Student: The target is a Knr4/Smi1-like domain-containing protein from Bacillales: MKHDEIIIQAKRLVERINLKYPDFLGKTAKESDLAKLEKELKIKLSEWYIELYTTAPLIEAEFGIQEDEPDEEYDGVSYIEWGGVDDIIKESTKYEPGISVIKDGFVFLASCSHGSGDPIYVKLSSKQPKVFRIYNDDYSKNQLAEDLVSLFKNAII

The starting design is an 84-residue minibinder: MTTDELMAKAQREADELIERSKTVESDAEFRRLSRRFEQLIALYRAYGRQYGNQARVMRFFKALARELRYAYADMRYEYREKKQ

Where do they meet?

Tutor: Binder helices 2 and 3 lie across a site that includes the target's acidic E62, E81, D87 and E91 and its aromatic loop residues F24 and Y95. All structures and outcomes here are computed predictions, untested by experiment. Each candidate is compared with the parent sequence, the best design up to that point.

Student: What about R to T at position 76, in binder helix 3?

Tutor: The arginine only grazes target S116 and N136, yet the candidate is a poorer predicted binder. It has no reliable modelled pose, so contacts cannot explain the loss.

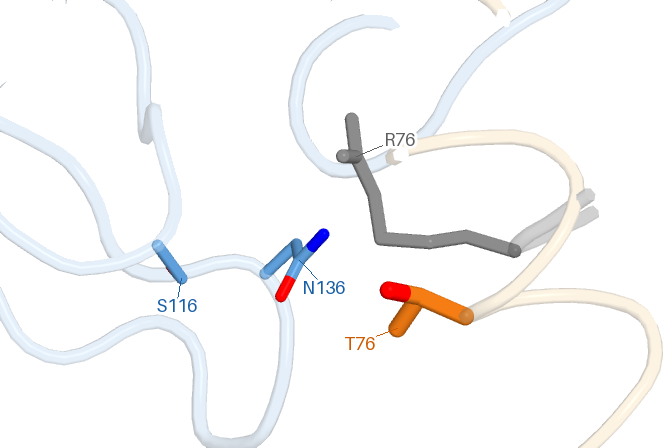
R to T at position 76 near target S116 and N136, with the old side chain gray, the new one orange and target residues blue. Throughout, dashed lines are the polar contacts of just the one model drawn; the text follows the consensus of the predictions, so the two can differ.

Student: And R to N at position 76, replacing the same light contacts?

Tutor: This is also predicted to bind more weakly, with an uncertain pose. Both replacements are short and neutral, so arginine's reach or charge may matter. The binder keeps R76.

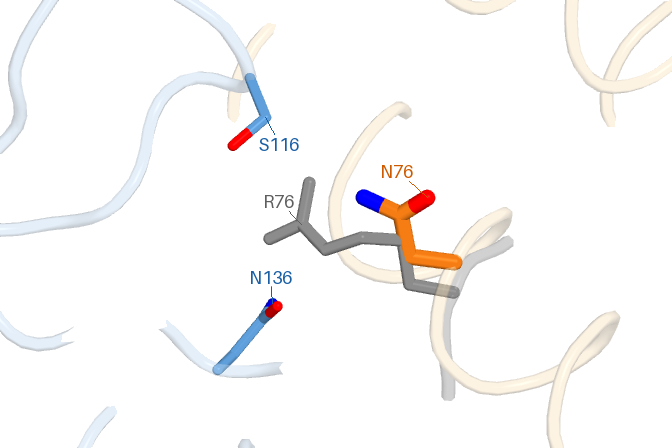
R to N at position 76, beside target S116 and N136.

Student: Binder R69, in helix 3, forms a salt bridge with target E91 and rests against S111. What does R to K at position 69 do?

Tutor: It gives a poorer predicted binder, so R69 stays. The lysine cannot be placed with confidence, but since it is also positive, charge alone seems insufficient.

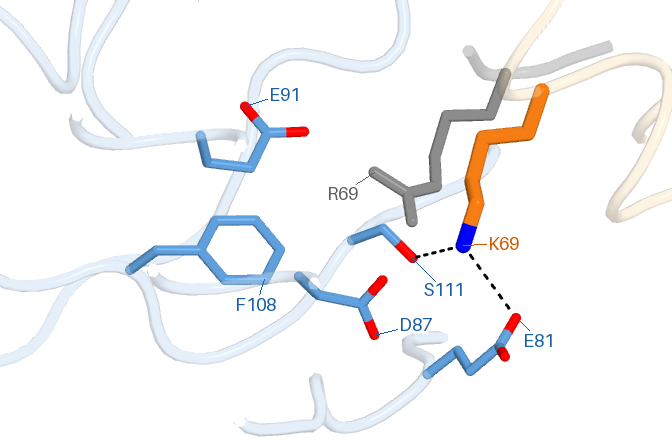
R to K at position 69, with target E91, F108 and S111.

Student: How about R to E at position 80, further along that helix?

Tutor: The arginine just brushes target E96 and N136. Predicted binding is about the same, and the parent sequence stands. Glutamate makes no lasting contact, suggesting there is little to lose here.

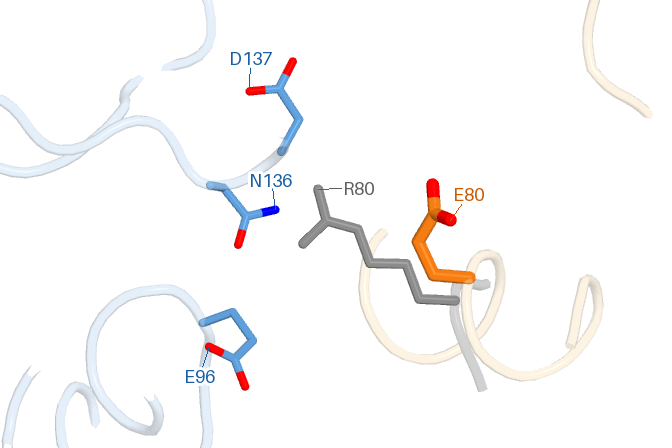
R to E at position 80, near target E96, N136 and D137.

Student: Binder Y77, also in helix 3, lightly touches target K94. What happens with Y to E at position 77?

Tutor: This candidate is predicted to bind far more tightly and becomes the parent sequence. E77 lies against target Y95 and hydrogen bonds to the backbone of E96, while binder R49 gains packing against target E62. A flexible polar side chain probably fits this loop better than a bulky ring.

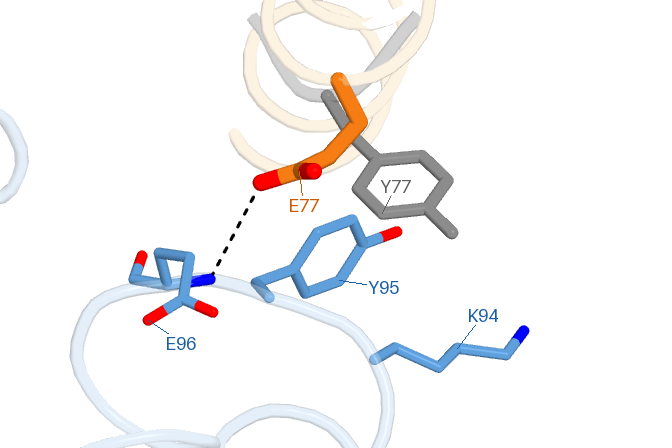
Y to E at position 77, with target K94, Y95 and E96.

Student: What about R to M at position 45, in helix 2?

Tutor: The arginine forms salt bridges with target E62 and E81, hydrogen bonds to S111 and the Y79 backbone, and leans on S113. The candidate is a poorer predicted binder and is set aside. Methionine still touches target E62, E81 and S113, but the polar bonds are gone, which likely explains the drop. Binder R69 also loses its packing against target F108.

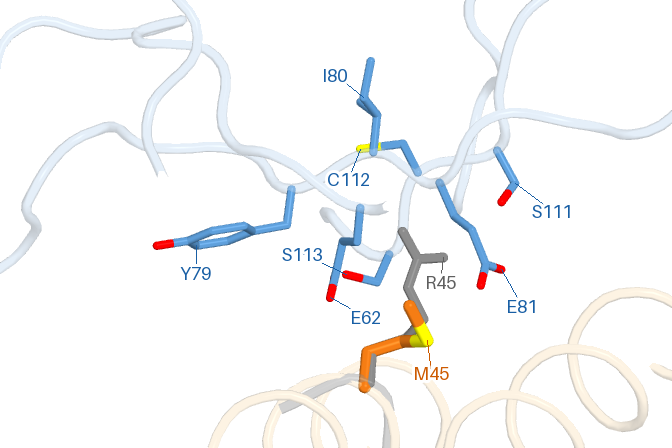
R to M at position 45, among target E62, Y79, E81, S111 and S113.

Student: Binder R59, in helix 3, sits close to another positive charge, target K27. How does R to Y at position 59 fare?

Tutor: It gives a better predicted binder and is carried forward. Tyrosine packs against target F24 and hydrogen bonds to the L25 backbone, and binder R80 now rests on target E96. The gain plausibly combines relief of charge repulsion with new aromatic contact.

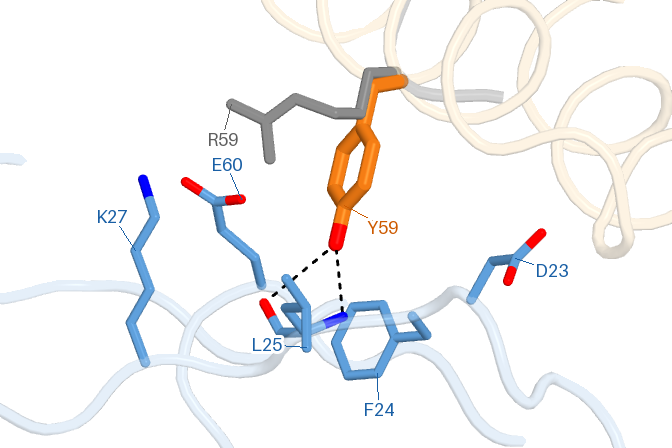
R to Y at position 59, near target F24, L25 and K27.

Student: And Y to R at position 70, in the same helix?

Tutor: The tyrosine hydrogen bonds to target D87 and nestles against K90 and Y95. The candidate is predicted to bind far more weakly, so Y70 stays. Arginine bridges to target D87 but brings a positive charge close to K90. Binder R66 switches from target D87 to E60 and E81, and binder E38 loses target G115. Lost ring packing and repulsion probably outweigh the new salt bridges.

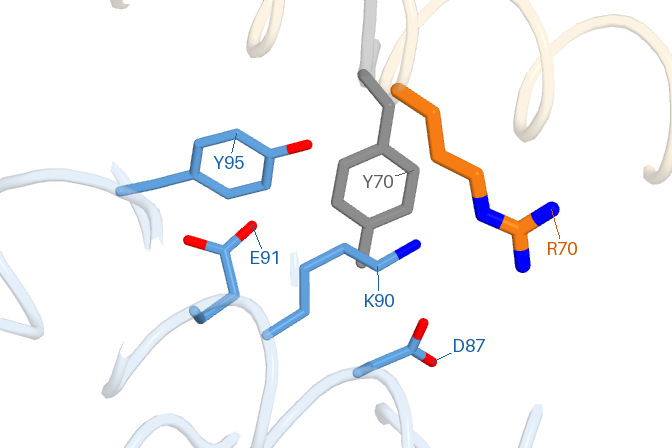
Y to R at position 70, with target D87, K90, E91 and Y95.

Student: Binder G48, in helix 2, has no stable contact with the target. What does G to A at position 48 do?

Tutor: Predicted binding is essentially unchanged, and the mutation is not kept. Alanine generally favors helices, but it makes no steady contact here either.

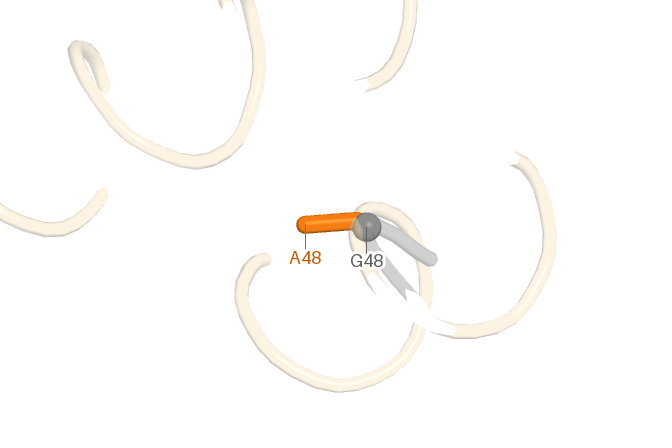
G to A at position 48, with no target residue close enough to draw.

Student: What about M to H at position 58, where helix 3 packs against target F24?

Tutor: That is a poorer predicted binder, so methionine remains. Histidine still meets target F24, so the contacts alone do not explain it. A flexible, nonpolar side chain may suit that ring better.

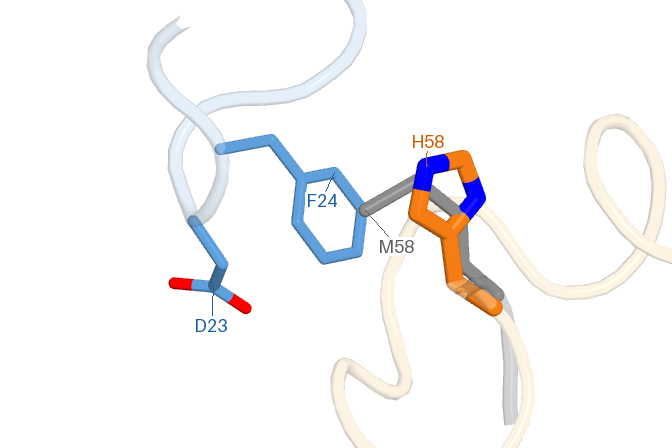
M to H at position 58, beside target D23 and F24.

Student: Binder R66, in helix 3, pairs with target D87 while lying near the positive K90. What follows from R to Q at position 66?

Tutor: The candidate is predicted to bind much more weakly and is dropped. Glutamine cannot form a salt bridge, but without a dependable pose, the cause remains open.

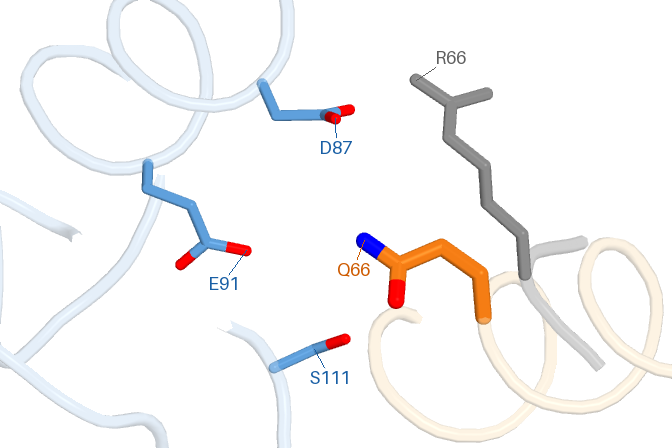
R to Q at position 66, near target D87, E91 and S111.

Student: How about R to N at position 69?

Tutor: In this parent sequence, the arginine bridges to target E91 and lies against F108 and S111. The candidate is a poorer predicted binder. Asparagine only skims target E91 and S111, and binder R45 loses its bonds to target E62 and the Y79 backbone. Together with the lysine result, this suggests a need for both arginine's length and its flat, charged tip, and R69 is retained.

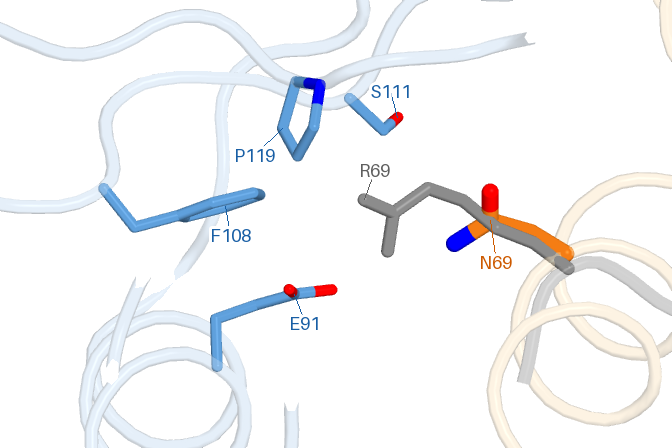
R to N at position 69, with target E91, F108, S111 and P119.

Student: Binder A73, in helix 3, touches target Y95. What about A to L at position 73?

Tutor: It is predicted to bind more tightly and becomes the parent sequence. Leucine also packs against target Y95, probably covering more of the ring. Elsewhere, binder R69 gains a hydrogen bond to the target G117 backbone, binder Y70 gains one to target E91, and binder R76 settles against target N136.

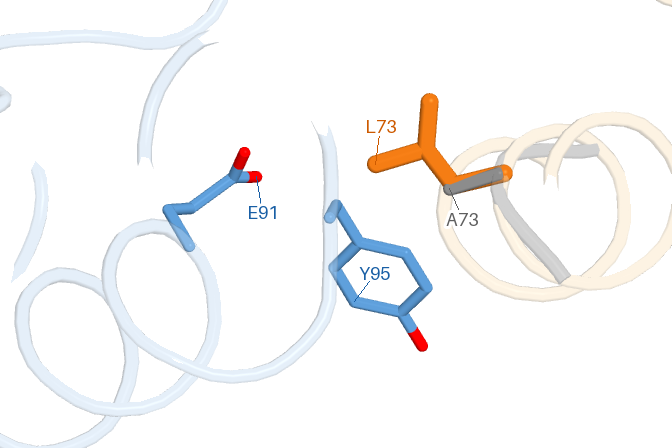
A to L at position 73, beside target E91 and Y95.

Student: And R to A at position 49, in helix 2?

Tutor: The arginine lies against target E62 and Y79, forming a salt bridge with E62. The candidate is predicted to bind more weakly and is not kept. Alanine merely grazes target Y21, and binder A55 loses contact with target D23. Binder K62 picks up a salt bridge to target E62, apparently too little to compensate.

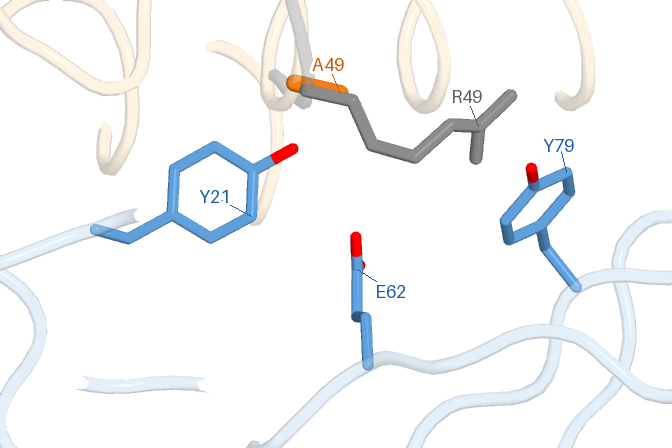
R to A at position 49, with target Y21, E62 and Y79.

Student: Binder E77 contacts target Y95 and the E96 backbone. What does E to D at position 77 do?

Tutor: It makes a poorer predicted binder, so glutamate stays. Aspartate keeps the backbone hydrogen bond but loses the Y95 packing, probably because it is one carbon shorter. Binder R76 shifts its backbone bond from target S116 to E96, and binder E38 and R80 lose packing against target S116 and E96, respectively.

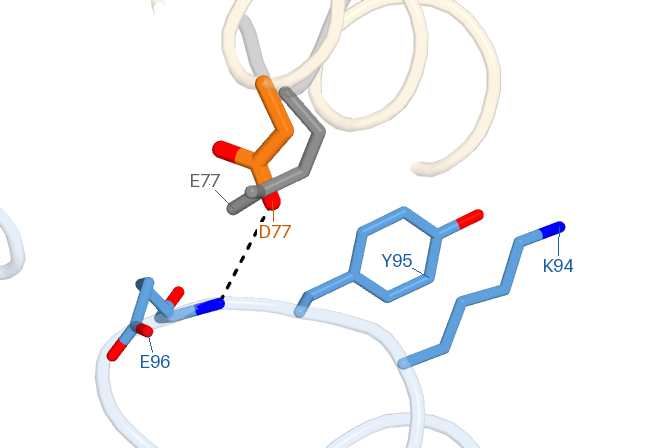
E to D at position 77, near target K94, Y95 and E96.

Student: What about R to S at position 66, where the arginine still pairs with target D87?

Tutor: Predicted binding hardly changes, and the parent sequence stands. Serine makes no steady target contact, so the salt bridge looks dispensable here, and its loss alone is a doubtful explanation for the glutamine result. The two parent sequences also differ at position 73, which limits the comparison.

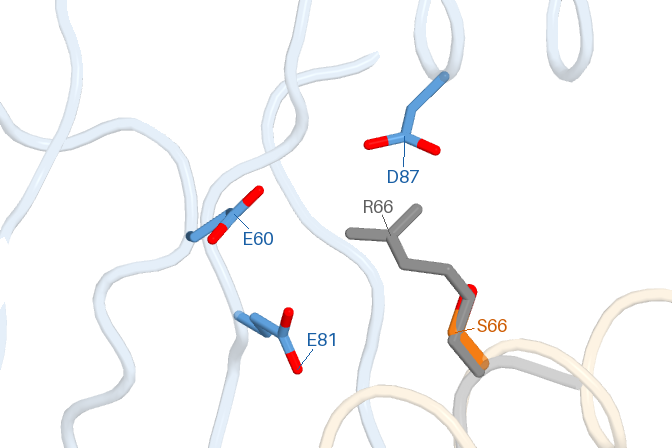
R to S at position 66, with target E60, E81 and D87.

Student: And E to R at position 77, again replacing the glutamate on target Y95 and E96?

Tutor: It is predicted to bind about equally well, so E77 is kept. Arginine hydrogen bonds to the target K94 backbone instead, and binder R80 loses its packing against target E96. A long, flexible side chain that reaches the target backbone seems to matter more than the sign of its charge.

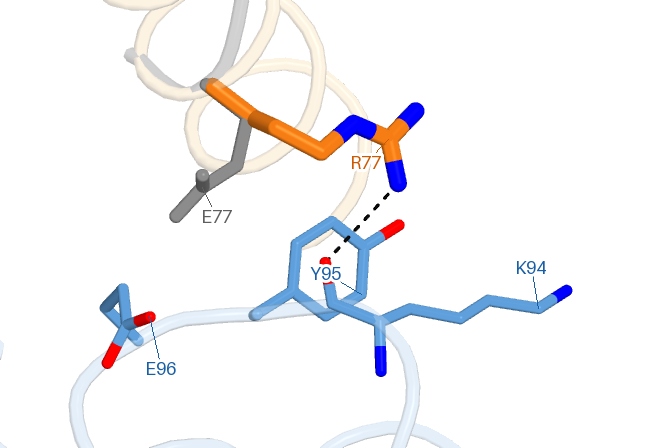
E to R at position 77, beside target K94, Y95 and E96.

Student: Which design comes out best overall?

Tutor: The one combining Y to E at position 77, R to Y at position 59 and A to L at position 73. It is a far better predicted binder than the start, with a confidently modelled interface: MTTDELMAKAQREADELIERSKTVESDAEFRRLSRRFEQLIALYRAYGRQYGNQARVMYFFKALARELRYAYLDMREEYREKKQ

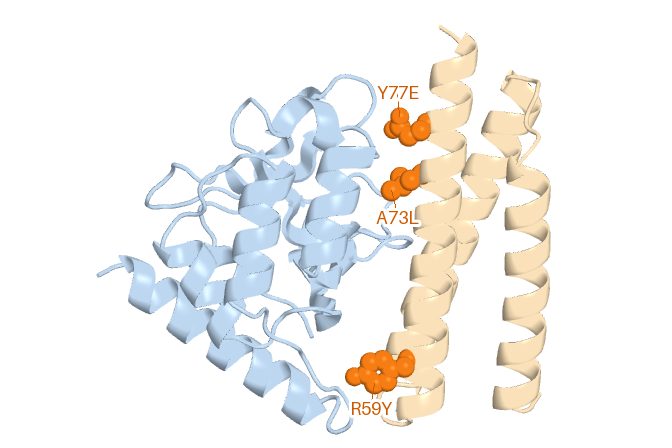
The final complex, with the target pale blue, the binder pale orange and the mutated side chains Y59, L73 and E77 as orange spheres.

Student: So what does this target want from a binder?

Tutor: The predictions favor packing around two aromatic residues. Target F24 suits methionine at binder position 58 and tyrosine at 59. Target Y95 suits tyrosine at binder position 70, leucine at 73 and a long polar side chain at 77 that can bond to the nearby target backbone.

They also favor arginines at binder positions 45, 49 and 69, facing the acidic region around target E62, E81 and E91, and at 76, near target S116 and N136. Binder positions 48 and 80 tolerate alanine and glutamate, respectively, while 66 accepts serine but fares badly with glutamine.

The predictions argue against shortening or neutralizing those four favored arginines, putting histidine at 58, using aspartate or tyrosine at 77, and replacing the ring at 70 with a positive charge beside target K90.